Biochemist: How does a small helical binder cover exposed methionines while satisfying the polar groups around them? That is the problem at this site on a Pseudomonas polymerase beta nucleotidyltransferase domain-containing protein.

The target sequence is: MKKLDITIIKNAQRETAKLEFDRATSTLSIAFADGTQKTYSDIDIYVCFGLLRRDFNEVTFLCKGSKVNVYPSAMASQMSSGLVAYEVTMGEPDAKLVRIFDYEENNLTNDINEQIVYRNKWAESLQSH

The starting minibinder is: SEEEDARFARALKAIIRRLRRRMGMDDARALARSIIQRRVGGNPEVVRDFEANLDVFLADVFQ

The two are predicted to dock like this:
């Protein structure tokens, strides 16, 4: 079980939320400052974070894993439970591996489907004919 | 296949966890890279993906 603090924007104010996660069980828990708690289990922690963002759609999660252009490969899912994932740039085959809970302010989404769509468009951008 | 790669990733993690007391991180990395090359070395992009994620995993295990 690992513990980690992240920065969120809730009610137009920055605050800290507490995460706990376990790679072996692919389980992610969050505790908000107001005492609200939720726990998720799925195929990896990245998907758990997607479920979390969906449930708290009014909250902005200031994390690299929330960026539209960040998504784990199958190997990132298997090796790290998606705690690291690739940050991609359209047309660029080289991608940077980032930690999903590292701080980020820009280009964020609470919709994991938007991230999936972006990843697929990136892959298409590399197959120029 | 994707399922075969998942089984290999799990096996590789288990090997490293068992051996962490017996070798340093650099030796474990060299061993793991040799195993990756043998298993998936025909596909450079897959090797790169494995090796990048291996470095993150090793940092966690040898902390």
């Amino acid at each position: 079980m690992k513990k980690l603090d992240i920065t969120i924007i809730k009610n137009a104010q920055r605050e800290t939320a507490k995460l706990e996660f376990d790679r072996a069980t692919s389980t992610l828990s969050i505790a908000f400052a107001d005492g609200t708690q939720k726990t998720y289990s799925d195929i990896d922690i990245y998907v758990c974070f997607g479920l979390l963002r969906r449930d708290f759609n009014e909250v902005t999660f200031l994390c690299k894993g929330s960026k539209v252009n960040v998504y784990p490969s199958a190997m990132a899912s298997q090796m790290s439970s998606g705690l690291v994932a690739y940050e991609v740039t359209m047309g660029e085959p080289d991608a940077k591996l980032v930690r999903i809970f590292d701080y980020e302010e820009n280009n964020l989404t609470n919709d994991i489907n938007e991230q999936i769509v972006y990843r697929n468009k990136w892959a298409e951008s590399l197959q120029s004919h | 296949s994707e399922e075969e790669d998942a089984r290999f990733a799990r096996a590789l993690k288990a090997i490293i966890r068992r051996l962490r007391r017996r070798m340093g991180m650099d030796d474990a990395r060299a061993l793991a890279r040799s195993i990756i090359q043998r298993r998936v070395g025909g596909n450079p992009e897959v090797v790169r993906d494995f090796e990048a994620n291996l470095d993150v995993f090793l940092a966690d295990v040898f902390q």

Structural biologist: Every structure and binding change here is computed, not measured. Mutated residues are the binder's, and the partners they touch are the target's.

Biochemist: What do Ala9Gly, Phe50Leu and Ala52Val do?

Structural biologist: Ala9, in helix 1, rests on Gln78; in helix 3, Phe50 meets Met75 and Ala52 grazes Tyr86 and Leu97. Predicted binding is weaker, with no reliable pose. Glycine may loosen the helix.

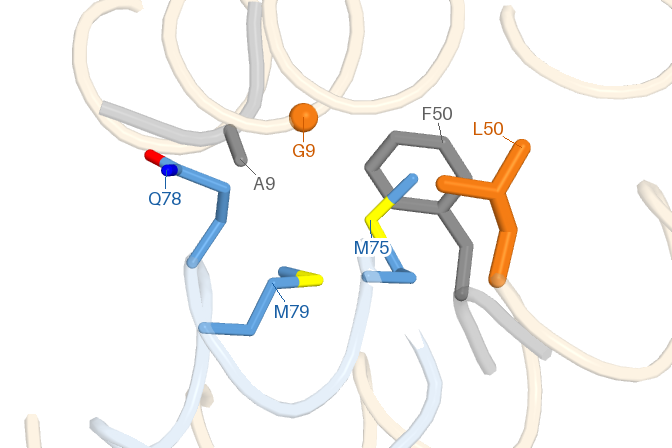
Ala9Gly and Phe50Leu near target Met75 and Gln78, with old side chains gray, new ones orange and target residues blue. Dashes in these pictures mark polar contacts in a single prediction; the discussion ignores those that don't recur across predictions.

Biochemist: And Asp5Gln, Glu51Leu and Asn53Ser?

Structural biologist: Asp5 brushes Met75, Glu51 has no stable partner, and Asn53 lies against Met75, Ala76 and Met79. Computed binding goes down. The placement is uncertain, but serine may be too short for that patch.

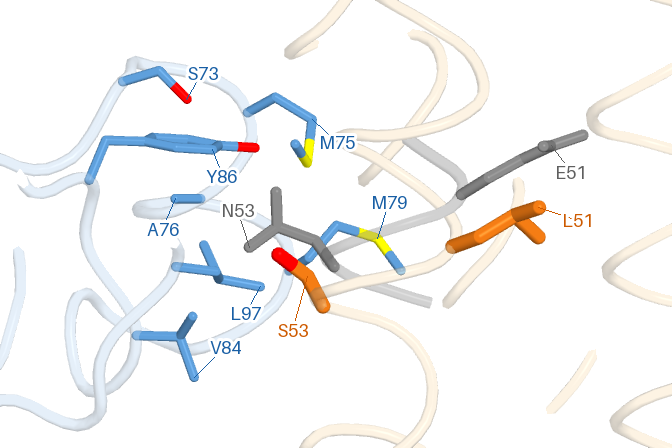
Asn53Ser and Glu51Leu, with target Met75, Ala76 and Met79.

Biochemist: What if Asp5Gln and Asn53Ser come with Asp49Glu?

Structural biologist: Asp49 hydrogen-bonds to Ser73 and Tyr86. This step is computed to be unfavorable and yields no dependable pose. Glutamate might overreach those hydroxyls, though its effect isn't isolated.

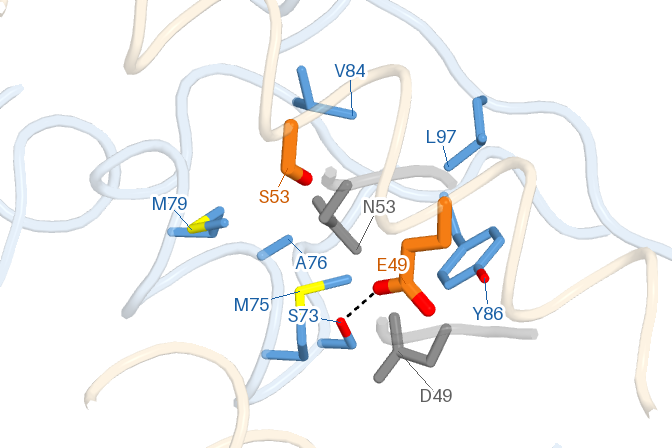
Asn53Ser and Asp49Glu, with target Ser73, Met75 and Tyr86.

Biochemist: How about Arg21Lys, Glu45Met and Phe50Ala?

Structural biologist: Only Phe50 has a steady partner, Met75. Predicted affinity increases greatly, making this the incumbent, the design that further steps build on. Ala50 still touches Met75, binder Phe8 joins it, and Met45 skims Pro93, while binder Lys13 leaves Met79. A smaller residue 50 may let the helices settle closer, but the three mutations share the credit.

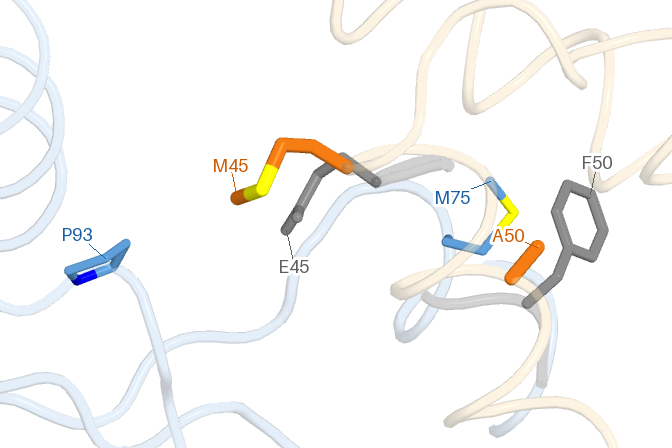
Phe50Ala and Glu45Met, with target Met75 and Pro93.

Biochemist: What happens with Asp49Phe, Ala52Tyr and Asp60Gln?

Structural biologist: Asp49 bonds to Ser73 and Tyr86, Ala52 lightly contacts Tyr86 and Leu97, and Asp60 forms a salt bridge with Arg23. Computed binding goes down sharply, without a clear pose. Trading polar pairings for aromatic bulk is a plausible cause.

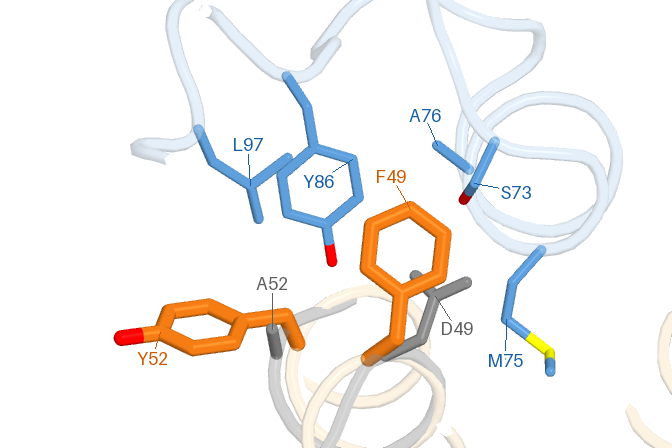
Asp49Phe and Ala52Tyr overlaid on the earlier pose, near target Ser73, Tyr86 and Leu97.

Biochemist: And Arg10Lys, Lys13Met and Asp49Leu?

Structural biologist: Arg10 leans on Gln78, Lys13 bonds to that residue's backbone, and Asp49 holds the two hydroxyls. Predicted binding is much weaker. Lys10 keeps Gln78, Met13 meets Gln78 and Met79, and Leu49 touches Met75, Tyr86 and Leu97. The hydrogen bonds from positions 13 and 49 vanish, as does one from binder Asn53 to Tyr86, and nonpolar contact apparently cannot replace them.

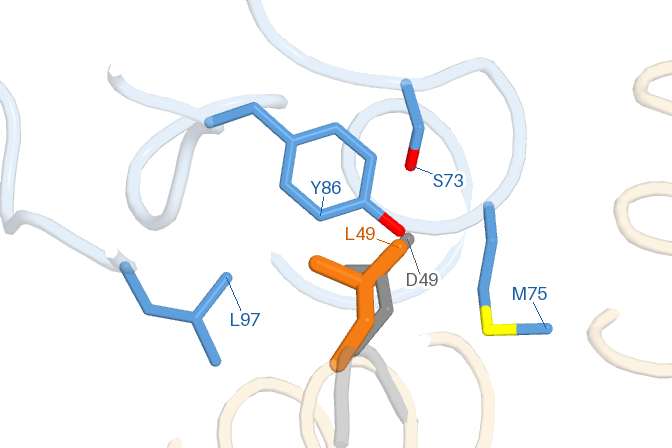
Asp49Leu near target Ser73, Tyr86 and Leu97, with the old binder overlaid on the new pose.

Biochemist: What about Asn53Asp, Phe57Tyr and Asp60Pro?

Structural biologist: Asn53 bonds to Tyr86, Phe57 covers Met79, and Asp60 pairs with Arg23. By the model, the variant is far less likely to bind, and its position is unresolved. Burying a charge and putting proline in a helix could both hurt.

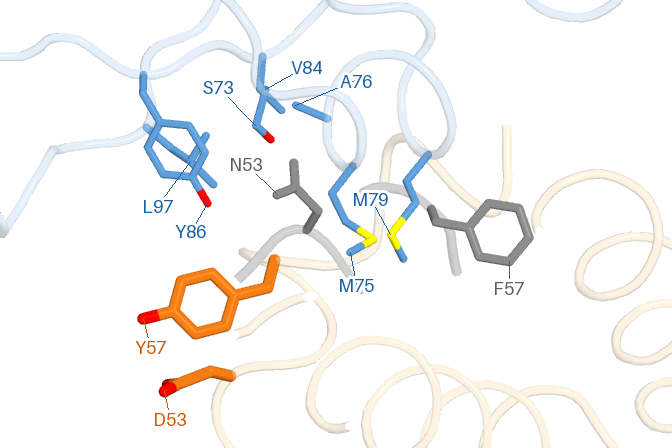
Asn53Asp and Phe57Tyr overlaid on the earlier pose, near target Met79 and Tyr86.

Biochemist: How do Asp5Thr, Arg10Asn and Asp49Gln fare?

Structural biologist: Asp5 sits against Met75, Arg10 against Gln78, and Asp49 at Ser73 and Tyr86. Predicted affinity decreases steeply, and no trustworthy pose emerges. A neutral amide may be a poorer partner for those hydroxyls.

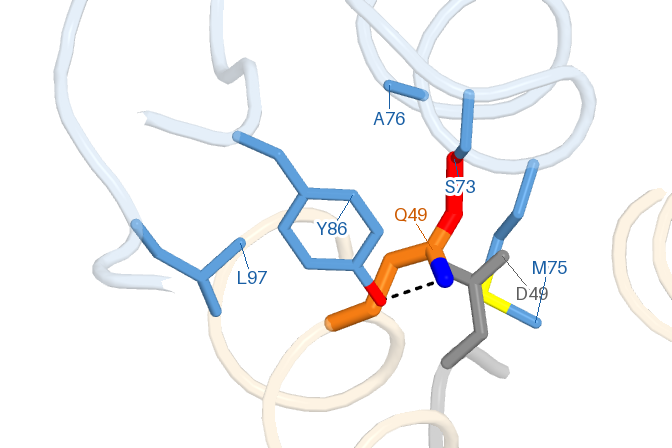
Asp49Gln, with target Ser73, Met75 and Tyr86.

Biochemist: And Asp5Gln, Arg48Tyr and Ala50Lys?

Structural biologist: Asp5 and Ala50 touch Met75, while Arg48 makes a salt bridge to Asp94. The combination is computed to be strongly unfavorable. With no settled pose, I can only infer that it sacrifices the bridge and crowds the methionine.

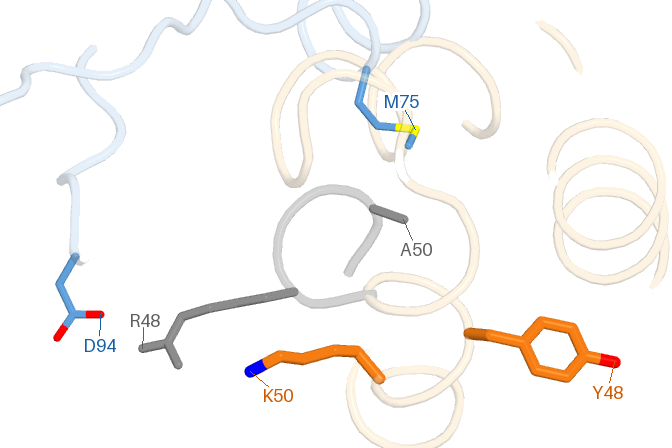
Ala50Lys and Arg48Tyr overlaid on the earlier pose, near target Met75 and Asp94.

Biochemist: What comes of Arg48Lys, Val56Ile and Gln63Asn?

Structural biologist: Arg48 pairs with Asp94, Val56 rests on Val84, and the terminal Gln63 brushes Lys2 and Arg23. Computed binding goes down. Lys48 and Ile56 keep those partners and Asn63 loses only faint contacts, so the contacts don't readily explain it.

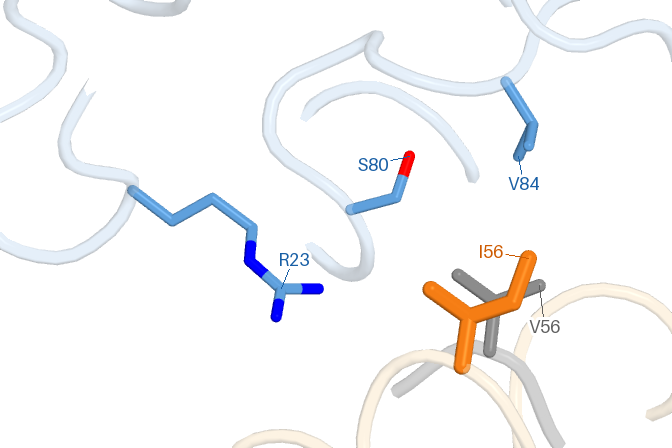
Val56Ile, with target Arg23, Ser80 and Val84.

Biochemist: What about Glu2Phe, Ala9Ile and Leu12Val?

Structural biologist: Along helix 1, Glu2 grazes Ala74 and Arg119, Ala9 meets Gln78, and Leu12 just reaches Met79. Predicted binding is far weaker, with no convincing placement. Isoleucine may not fit where alanine sits.

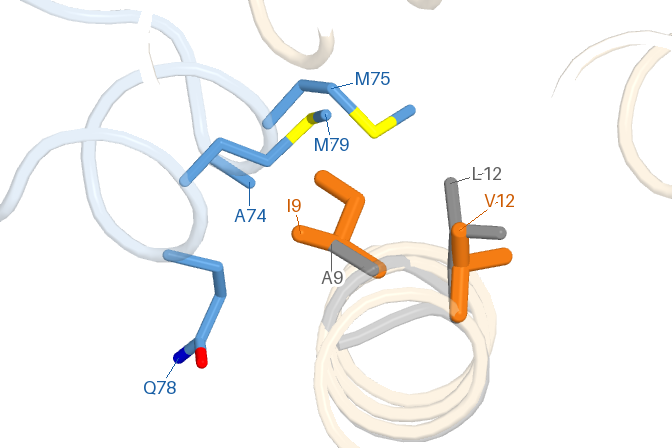
Ala9Ile and Leu12Val overlaid on the earlier pose, near target Gln78 and Met79.

Biochemist: And Glu2Trp, Asp5Val and Lys13Tyr?

Structural biologist: Glu2 skims Ala74, Asp5 contacts Met75, and Lys13 bonds to the Gln78 backbone. This design is less likely to bind, by the model. Trp2 and Val5 both lie on Ala74, while Tyr13 only brushes Met79. The lost backbone bond may be the cost.

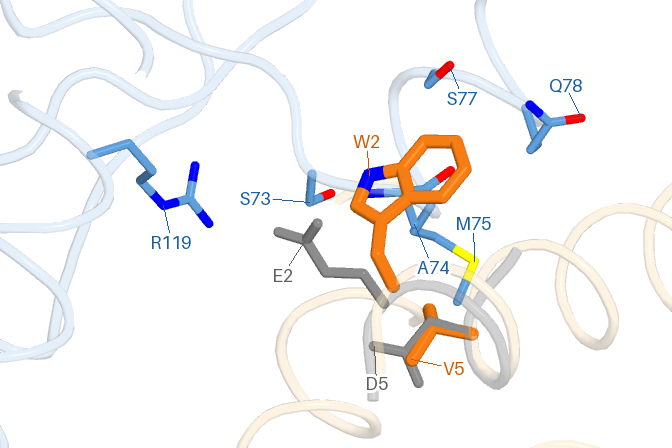
Glu2Trp and Asp5Val, with target Ala74, Met75 and Arg119.

Biochemist: How about Arg10Asn, Arg48Ser and Leu54Tyr?

Structural biologist: The original residues touch Gln78, Asp94 and Met79, respectively. Predicted affinity decreases greatly, leaving the pose uncertain. Serine cannot form the salt bridge, which may contribute.

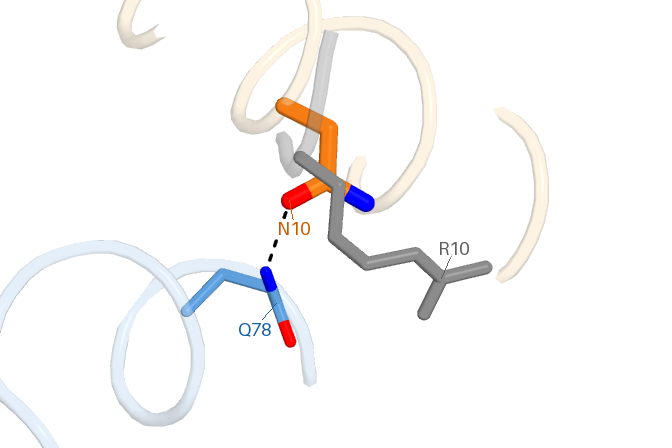
Arg10Asn, with target Gln78.

Biochemist: What do Arg10Lys, Lys13Gln and Glu51Lys do?

Structural biologist: Arg10 and Lys13 engage Gln78, and Glu51 has no regular partner. Computed binding goes up, and this becomes the incumbent. Lys10 keeps Gln78 and Lys51 stays free, while Gln13 hydrogen-bonds to the backbones of Gln78 and Met79 and to the Gln78 side chain. Its amide, both donor and acceptor, probably helps, though no variant isolates it. Elsewhere, binder Ala9 gains Met79 as binder Leu54 loses it.

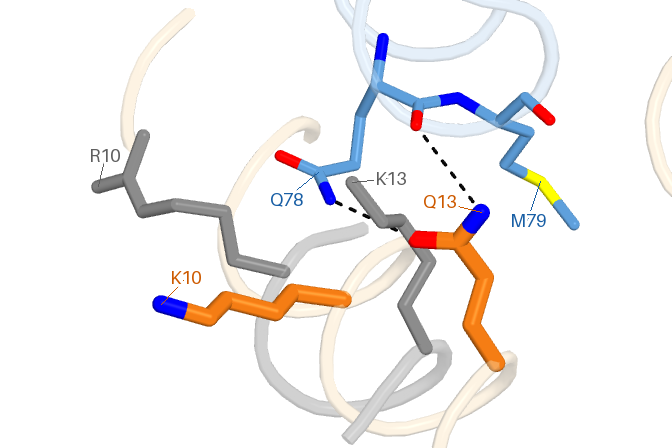
Lys13Gln and Arg10Lys, with target Gln78 and Met79.

Biochemist: And Ala6Ser, Gln13Asn and Asn53Met?

Structural biologist: Ala6 grazes Ala74 and Gln78, Gln13 makes that network, and Asn53 bonds to Tyr86. Predicted binding is much weaker. Ser6 keeps the faint contacts, Asn13 retains only the Gln78 backbone bond, and Met53 extends to Leu97 but loses the Tyr86 bond. Both reach and polarity seem to matter.

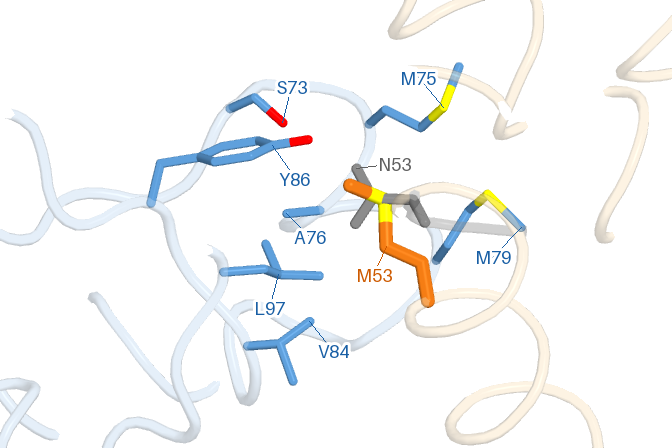
Asn53Met, with target Met75, Met79, Tyr86 and Leu97.

Biochemist: What happens with Gln13Ile, Asn53Phe and Phe57Ile?

Structural biologist: All three original residues touch Met79, and the two amides also make hydrogen bonds. The step is computed to be highly unfavorable and gives no reliable pose, perhaps because nonpolar side chains cannot supply those bonds.

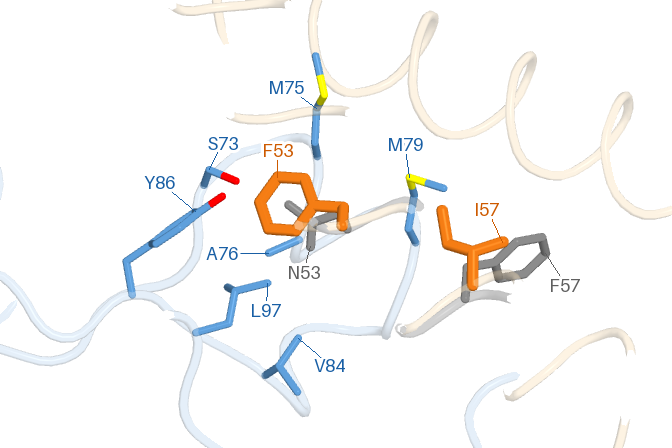
Asn53Phe and Phe57Ile overlaid on the earlier pose, near target Met79 and Tyr86.

Biochemist: And Lys10Glu, Leu12Met and Ala50Leu?

Structural biologist: Lys10 rests on Gln78, Leu12 brushes Met79, and Ala50 meets Met75. Computed binding goes down steeply, with no clear placement. Leucine may crowd Met75, though the charge reversal could also matter.

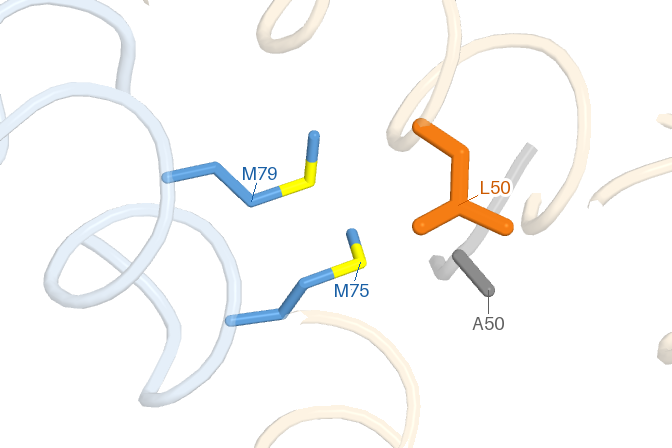
Ala50Leu, with target Met75 and Met79.

Biochemist: Which design comes out best overall?

Structural biologist: The incumbent carrying Arg21Lys, Glu45Met and Phe50Ala, plus Arg10Lys, Lys13Gln and Glu51Lys. Its predicted binding is far stronger than the starting design's, and its interface is modelled with confidence.

Its sequence is: SEEEDARFAKALQAIIRRLRKRMGMDDARALARSIIQRRVGGNPMVVRDAKANLDVFLADVFQ

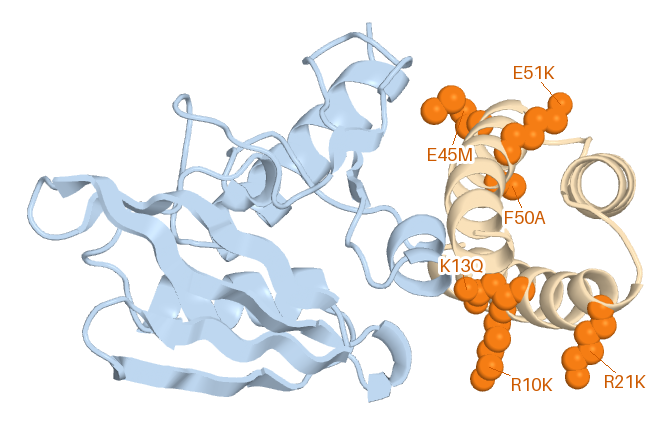
The final complex, with the target pale blue, the binder pale orange and side chains that differ from the start as orange spheres.

Biochemist: So what does this target want from a binder?

Structural biologist: The predictions favor close packing around its Met75 and Met79, secured by hydrogen bonds. On the binder, that means small residues at 9 and 50, Phe57 on Met79, and Val56 on Val84. It also means glutamine at 13 for the Gln78 and Met79 backbones, aspartate at 49 for Ser73 and Tyr86, and asparagine at 53 for Tyr86. Binder Arg48 and Asp60 add salt bridges to Asp94 and Arg23.

The predictions disfavor bulk at 9 or 50, glycine or proline in the contacting helices, and nonpolar replacements at 13, 49 or 53, even when these add contacts. Because the mutations come in groups, each of these preferences is an inference.